The target is PET54, a protein of the yeast Saccharomyces cerevisiae. Its site is a patch of strands and loops mixing aromatic, aliphatic and charged side chains, which a 102-residue helical minibinder initially meets with its first two helices. All structures here are modelled, so every effect on binding is a prediction, not a measurement.

Target sequence: MKASSKAIKLVLDHLKSTGRVLGSVESGNSATISEKTASVNKQQQLQEKKPSVLQYRSYNPYLVKEDFLSILPENLYKKRGQFTNELDFQLMKVRDPKYFQFKDQYYLFFNDYNSLTEYIKLTKHSRINKIRVKMTPLAQPLPTLLTKLQRYSKNLYNAFRSSEQYFEGLNEKVDVSGEFTTNQLRSILDSVEEIENKSVLVWNIPTKLRSHDILNYFWFYNIRSSFKIYWDDEMKRNLRFISFENSHDAYRFKRNYHGLLAKELLTLSEKGDAADYSLEMDDSKILIEHLSE

Starting binder: SDEVRYLLERARFLLLYAKWLIMFAEYLADQGDYETAIELFNEALEILEKALDLLDQARKKAEELGDPSLAEKIRDLMKEAREKLEEAEELIQRAEQMLKEK

The two are predicted to dock like this:
């Protein structure tokens, strides 16, 4: 019950906090009537506003916060790595909620809309990797955005725990009630990042390797869970989610196995079924995406 | 719609795989491994062609069911897949030129 129990509790606490924003506050809130009334008023104000979020479309999945800060005019910031609270933002790589695949876009979450508009103004002539920056305010209302993020967060949390929870949770409703604040958005993003740091998506692990086989062969990586998210029988392609007790093992796993021929993995794991794999597998490569990258 | 949903799920899965193939191939090309990059780009083309076939089947079924909103969404997805296919073809040409110069 070591790192995995601690990670589970952290994600559970985040989901309870998010649920408090979206619905659980309604049922379990111990705040006084005055405090509850004030919270409801804030929620109504935020629901009437557009979220303070910029969308940046890019095929490059490796952009980090510093890439978006370094394009600000130098006279407004000291050096790379130093930020002001006024233009501070949280960066999110946008992924689909079912397969966790990068959607060629980033969200920049600002504290308020004035900060967002100032960022656009200051960066409109800037370039990232020689590509002209085009930042677009997100048109979605805040409740719609929160619902999408909670759907993603819940699916990711369920996958981190087990295949059973992931598949059972895919069609569960996500409540869009409670308080909608920028701090709650940041809390969701922080909790998601914690799990993403410990998770990878893997294409083409041989289908004969069940979850227990993977746990046994890779025992030295401290794998928490492993299961196939999707399988196409005709094309013989699969996508597997693997989570680890810590982020170091997730990085190590990718470093050691990304680009390996799938049949070579069988040779490294067990000898008993090597002939079977040569009959089933083509020259597919194992492709690994670390979710935090 | 169970048939349409099944076809769309398969197509989406293949589109995601093709995207990942292209991303890895671009990385390899940036490292100078143009031969492997071209192999992966060509696999991505094969995968994209299959995904487009599944999407076309789904579009026809959506039209049979009288769901023009779904059919339009599928056409948008097909447009995105065709753009990726063209991107992969361009990347192959560039990688072949770089291999020739190297």
């Amino acid at each position: 019950m070591k790192a995995s129990s601690k990670a589970i509790k952290l994600v559970l606490d985040h989901l309870k906090s998010t649920g408090r924003v979206l619905g659980s506050v309604e049922s379990g809130n111990s705040a006084t009537i005055s405090e509850k009334t004030a919270s409801v008023n804030k929620q109504q104000q935020l629901q009437e506003k557009k979220p303070s979020v910029l969308q940046y479309r890019s095929y490059n999945p490796y952009l980090v916060k510093e890439d978006f800060l370094s394009i600000l005019p130098e006279n407004l910031y000291k050096k790379r790595g130093q930020f002001t609270n006024e233009l501070d933002f949280q960066l999110m790589k946008v992924r689909d909620p079912k397969y966790f695949q990068f959607k060629d876009q980033y969200y920049l979450f600002f504290n308020d809309y004035n900060s967002l508009t100032e960022y656009i103004k200051l960066t409109k002539h800037s370039r990232i990797n020689k590509i002209r920056v085009k930042m677009t305010p997100l048109a979605q209302p805040l409740p719609t955005l929160l619902t999408k993020l909670q759907r993603y967060s819940k699916n990711l949390y369920n996958a981190f725990r087990s295949s059973e929870q992931y598949f059972e949770g895919l069609n569960e409703k996500v409540d869009v009630s409670g308080e909608f604040t920028t701090n709650q958005l940041r809390s969701i993003l922080d909790s998601v990042e914690e799990i993403e740091n410990k998770s990878v998506l893997v294409w083409n692990i041989p289908t004969k390797l069940r979850s227990h086989d993977i746990l046994n062969y890779f025992w030295f990586y401290n794998i928490r869970s492993s299961f196939k998210i999707y399988w196409d029988d005709e094309m013989k392609r699969n996508l597997r989610f693997i989570s680890f007790e810590n982020s170091h093992d997730a990085y190590r796993f990718k470093r050691n196995y990304h680009g390996l021929l799938a049949k070579e993995l069988l040779t490294l794991s067990e000898k008993g079924d090597a002939a079977d794999y040569s009959l089933e597998m083509d020259d597919s490569k194992i492709l690994i995406e670390h979710l935090s990258e | 719609s169970d048939e349409v949903r099944y076809l769309l799920e398969r197509a989406r899965f293949l589109l995601l795989y093709a995207k990942w193939l292209i991303m890895f191939a671009e990385y390899l090309a940036d490292q100078g491994d143009y031969e492997t990059a071209i192999e992966l780009f060509n696999e991505a083309l094969e995968i994209l062609e299959k995904a487009l076939d599944l999407l076309d089947q789904a579009r026809k079924k959506a039209e049979e069911l009288g769901d023009p909103s779904l059919a339009e969404k599928i056409r948008d997805l097909m447009k995105e897949a065709r753009e990726k296919l063209e991107e992969a073809e361009e990347l192959i040409q560039r990688a072949e030129q770089m291999l020739k110069e190297k």

Q: In round 1, binder M23 in helix 1 rests against target P61. Should I expect M23K to boost binding?

A: No, expect about the same, so the starting design stays. Lysine keeps the P61 contact and pairs with target D104, but binder K19 loses its own salt bridge to D104. One charge pair may simply replace another.

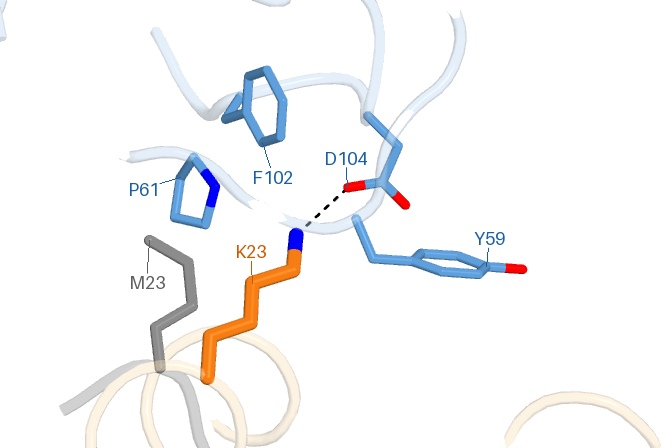
M23K near target P61 and D104, with the old side chain gray, the new one orange and target residues blue. The close-ups each come from a single predicted structure, whose polar contacts are dashed; the description keeps to bonds found in a majority of the models.

Q: Round 2 tries L77M in helix 3, where the leucine has no lasting target contact. Should I worry that it wrecks binding?

A: No, predicted binding hardly moves, and the substitution is not kept. Methionine reaches target H14 in a shifted pose, but binder L21 and F24 lose some packing, which may offset that.

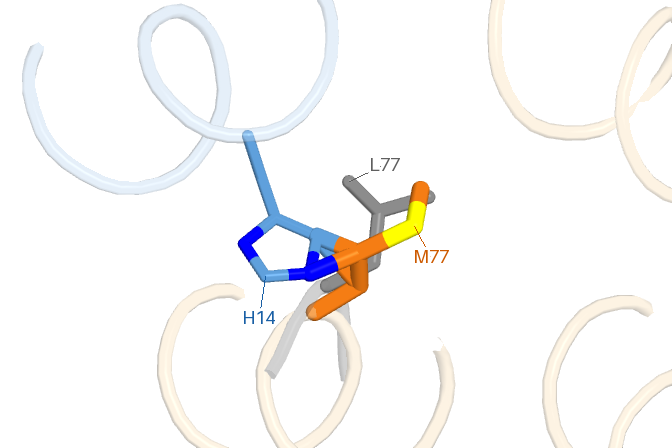
L77M beside target H14.

Q: In helix 1, binder E9 makes polar contacts with target K98 and Y99, L16 touches target Q101, and L21 touches target L287. Is binding lost with round 3's E9D, L16F and L21Y?

A: Yes, predicted binding declines, and the starting design stays. The binder cannot be placed reliably, so contacts cannot say which substitution is responsible.

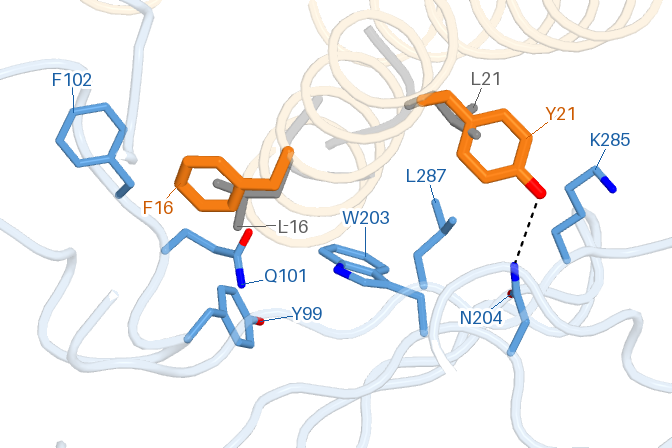
L16F and L21Y with target Y99, Q101, W203 and L287.

Q: Binder L16 lies against target Q101, and M23 against target P61. Briefly, for round 4: L16F with M23R, and binding?

A: Predicted to improve, making this the best design so far. Phenylalanine spreads across target D96, Y99 and Q101, while arginine keeps P61 and adds a salt bridge to target D104. Broader packing and charge pairing may both help.

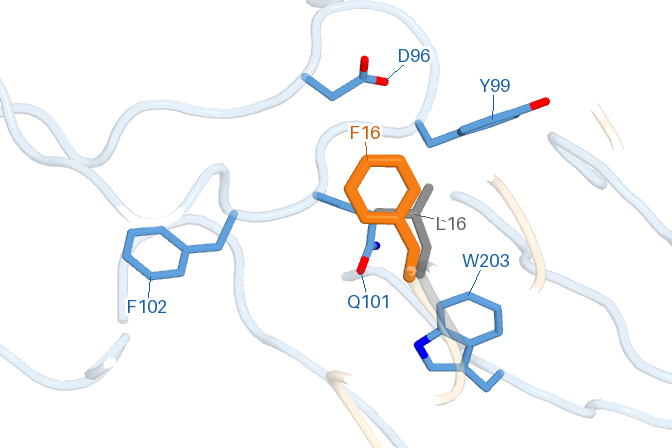
L16F among target D96, Y99 and Q101.

Q: In helix 1, binder R10 pairs with target D232 and E234, and F24 nestles against target H258 and L287. Could you kindly tell me whether round 5's R10E and F24Q improve affinity?

A: No, predicted affinity drops sharply, and both are discarded. No dependable pose emerges. Glutamate probably repels the two acids, and glutamine gives up an aromatic surface, but their effects cannot be separated.

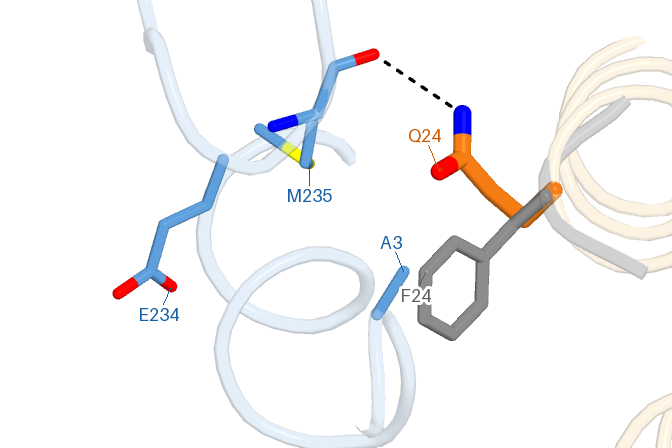
F24Q with target A3, E234 and M235.

Q: Binder L14 touches target M235, K19 pairs with target D104, and K50 in helix 2 meets target E234 and M235. Does round 6, with L14I, K19Q and K50R, at least match the best design so far?

A: No, it is predicted to fall short. Isoleucine only grazes target D232 and M235, glutamine trades its salt bridge for a brush with target Y59, and arginine holds E234 but leaves M235. Looser packing around M235 may contribute, although binder I47 now touches it.

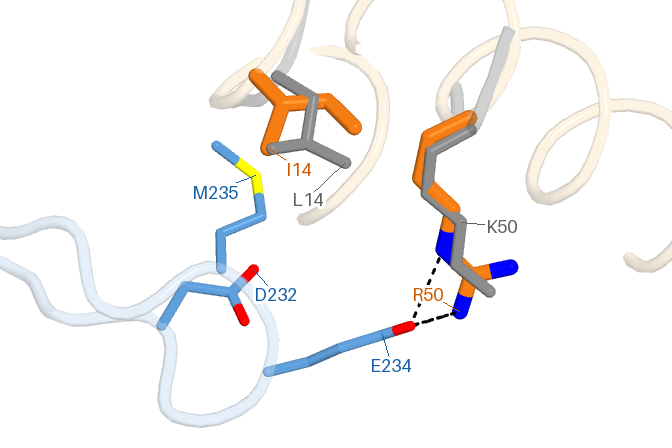
K50R and L14I near target D232, E234 and M235.

Q: Binder F16 covers target D96, Y99 and Q101, while I47 in helix 2 skims target M235 and R237. Should I expect round 7's F16L and I47F to boost binding?

A: No, expect a decline, so neither is kept. F47 settles against M235 and R237, but leucine retains only Q101. The packing lost at position 16 plausibly outweighs any gain at 47.

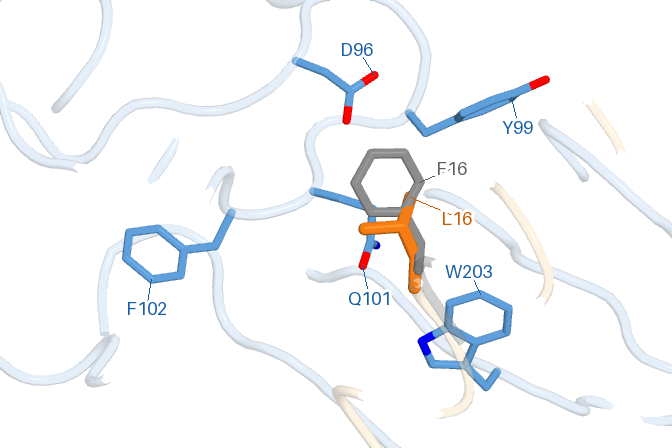
F16L among target D96, Y99 and Q101.

Q: Binder K19 pairs with target D104, whereas Y27 in helix 1 and E87 in helix 3 have no stable partners. Should I worry about round 8's K19Q, Y27E and E87F?

A: No, they are predicted to enhance binding, and all three carry forward. In a shifted pose, glutamine hydrogen-bonds to target Y59, glutamate to target Y62, and phenylalanine leans on target L15. Any of these could compensate for the lost salt bridge.

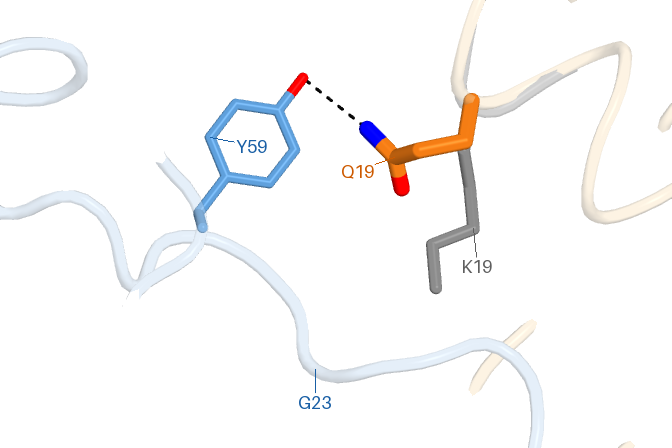
K19Q with target G23 and Y59.

Q: Binder E27 hydrogen-bonds to target Y62, while F87 and M98 in helix 3 touch target L15 and I8. Is binding lost with round 9's E27Y, F87L and M98K?

A: Yes, modelled binding slips slightly, and the set is dropped. Leucine scarcely reaches L15, and positions 27 and 98 lose their partners. The shifted pose also sheds contacts with target Y59, so several small losses may add up.

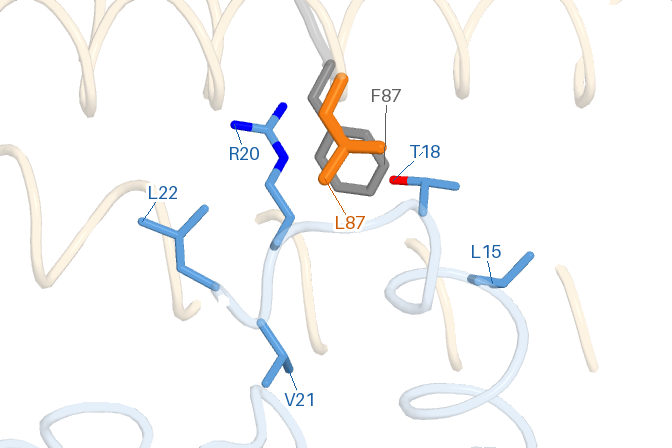
F87L near target L15, T18 and V21.

Q: Binder F16 contacts target D96, Y99, Q101 and W203, E27 bonds to target Y62, and F87 touches target L15. Briefly, for round 10: F16M, E27Y and F87E, and binding?

A: Predicted to improve, giving a new best design so far in a different pose. Methionine lies against Y99 and Q101, the restored tyrosine against Y62, and the restored glutamate hydrogen-bonds to the backbone of target S4. Flexible methionine may suit this arrangement better than a rigid ring, though it is not tested alone.

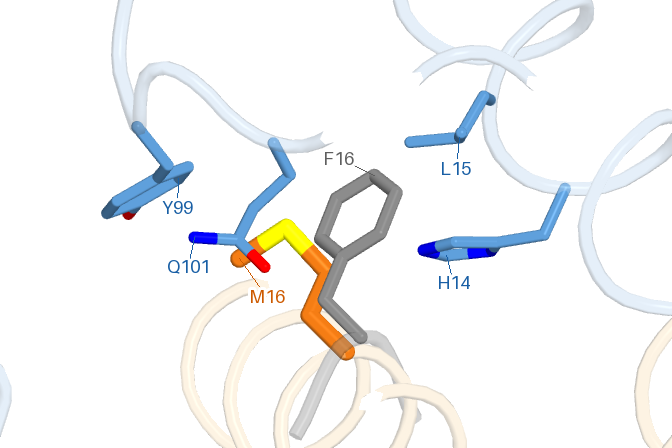
F16M with target H14, L15, Y99 and Q101.

Q: Binder D53 in helix 2 has no persistent target contact. Would you be so good as to say whether round 11's D53K improves affinity?

A: No, computed affinity dips slightly, so aspartate stays. Lysine finds no partner either. The pose shifts, parting binder K50 from target E234 and binder F13 from target D232, which suggests an indirect effect of the charge reversal.

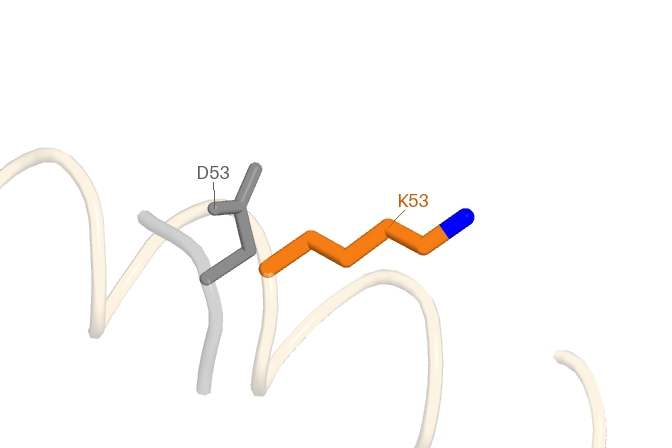
D53K, with no target residue close enough to draw.

Q: Binder E80 in helix 3 rests on target L10. I need something at least as good as the best design so far, so does round 12's E80D clear that bar?

A: Yes, it is a predicted match, though not adopted. The shorter acid touches target L12 instead. Binder R5 and L8 gain packing, while contacts with target Y62 and K285 disappear, perhaps an even trade.

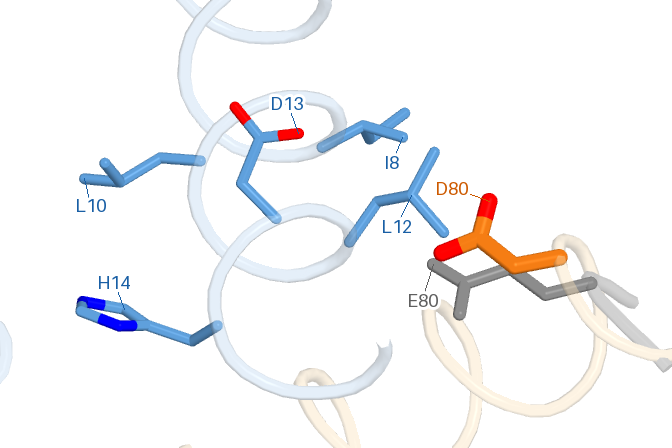
E80D near target L10 and L12.

Q: Binder E9 now only brushes target Y230. Should I expect E9D, in round 13, to boost binding?

A: Yes, a slight boost is predicted, and it carries forward. Aspartate also just grazes Y230, but the pose shifts and binder R10 gains a backbone hydrogen bond with that tyrosine. The shorter side chain may let helix 1 settle more favorably.

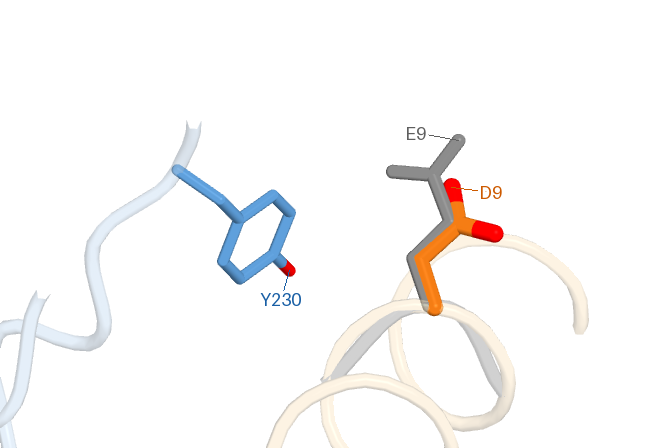
E9D beside target Y230.

Q: Binder D9 grazes target Y230, and E87 has no steady partner in the current pose. I'm worried that round 14's D9E and E87Y might wreck binding. Should I be?

A: Yes, binding is predicted to worsen, and neither is kept. Glutamate still skims Y230, tyrosine finds no partner, and binder R23 gains a contact with target F102. These contacts do not explain the decline.

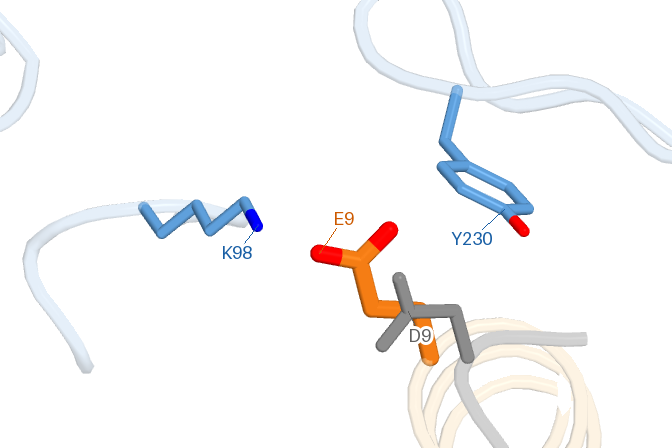
D9E with target K98 and Y230.

Q: Binder D9 sits at the edge of target Y230, and T36 in helix 2 has no regular contact. Is binding lost with round 15's D9E and T36D?

A: Yes, predicted binding falls steeply, and both are rejected. Glutamate engages target K98, Y99 and Y230, and D36 pairs with target K285. However, binder R10 loses its backbone hydrogen bond with Y230, so the new salt bridges may come with a poorer placement.

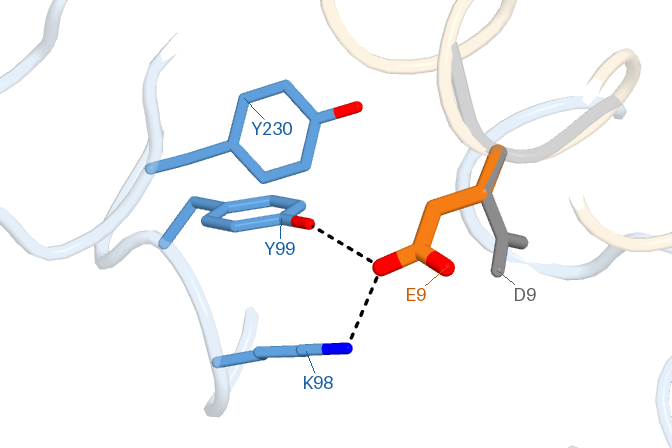
D9E among target K98, Y99 and Y230.

Q: Binder D9 grazes target Y230, M16 rests on target Y99 and Q101, and the terminal K102 has no stable partner. Briefly, for round 16: D9E, M16F and K102R, and binding?

A: Predicted to be greatly impaired, so none is kept. Glutamate engages target K98 and Y99, phenylalanine adds target D96, and arginine remains unpaired. The pose again shifts and loses the bond between binder R10 and target Y230, suggesting that placement matters more than extra contacts.

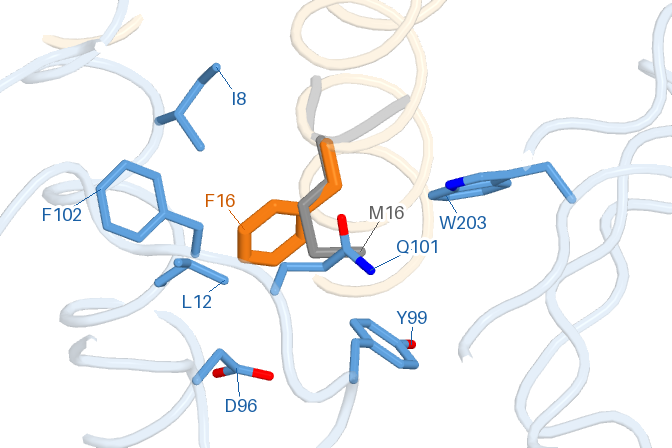
M16F among target D96, Y99, Q101 and W203.

The overall best is the round 13 design, carrying E9D, L16M, K19Q and M23R. Its interface is confidently modelled, and it is predicted to bind far better than the start.

Final binder: SDEVRYLLDRARFLLMYAQWLIRFAEYLADQGDYETAIELFNEALEILEKALDLLDQARKKAEELGDPSLAEKIRDLMKEAREKLEEAEELIQRAEQMLKEK

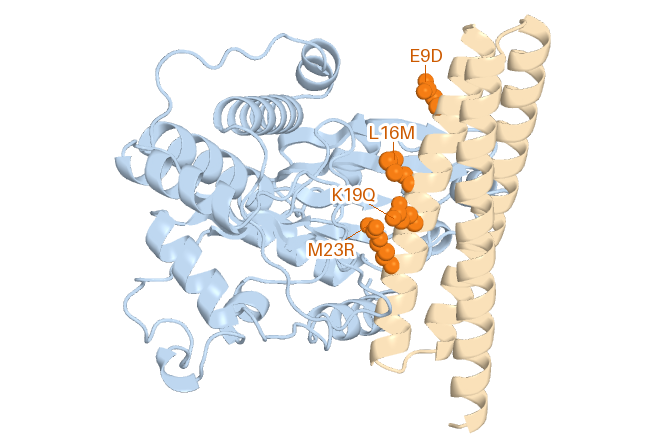
The final complex, with the target pale blue, the binder pale orange and side chains that differ from the start as orange spheres.

The predictions favor an interface carried by helix 1, with aromatic side chains at its center. Binder F13, Y17 and W20 gather around target W203, with Y17 hydrogen-bonding to target N204 and W20 to target E289, although these three are never varied. Binder F24 and Y27 extend the packing to target H258 and Y62, while L14 and I47 rest on target M235 and R237.

Complementary charges surround this center: binder R10 meets target D232 and E234, R23 meets target D104, E43 meets target R237, and K50 meets target E234. In the final pose, the predictions also favor a short aspartate at binder position 9 and, with less direct support, flexible methionine at 16 and neutral glutamine at 19.

They argue against combining an acid at binder position 10 with loss of the ring at 24, loosening the packing around target M235, or lengthening binder D9. Added salt bridges appear to be a poor bargain when they unsettle helix 1 against target Y230.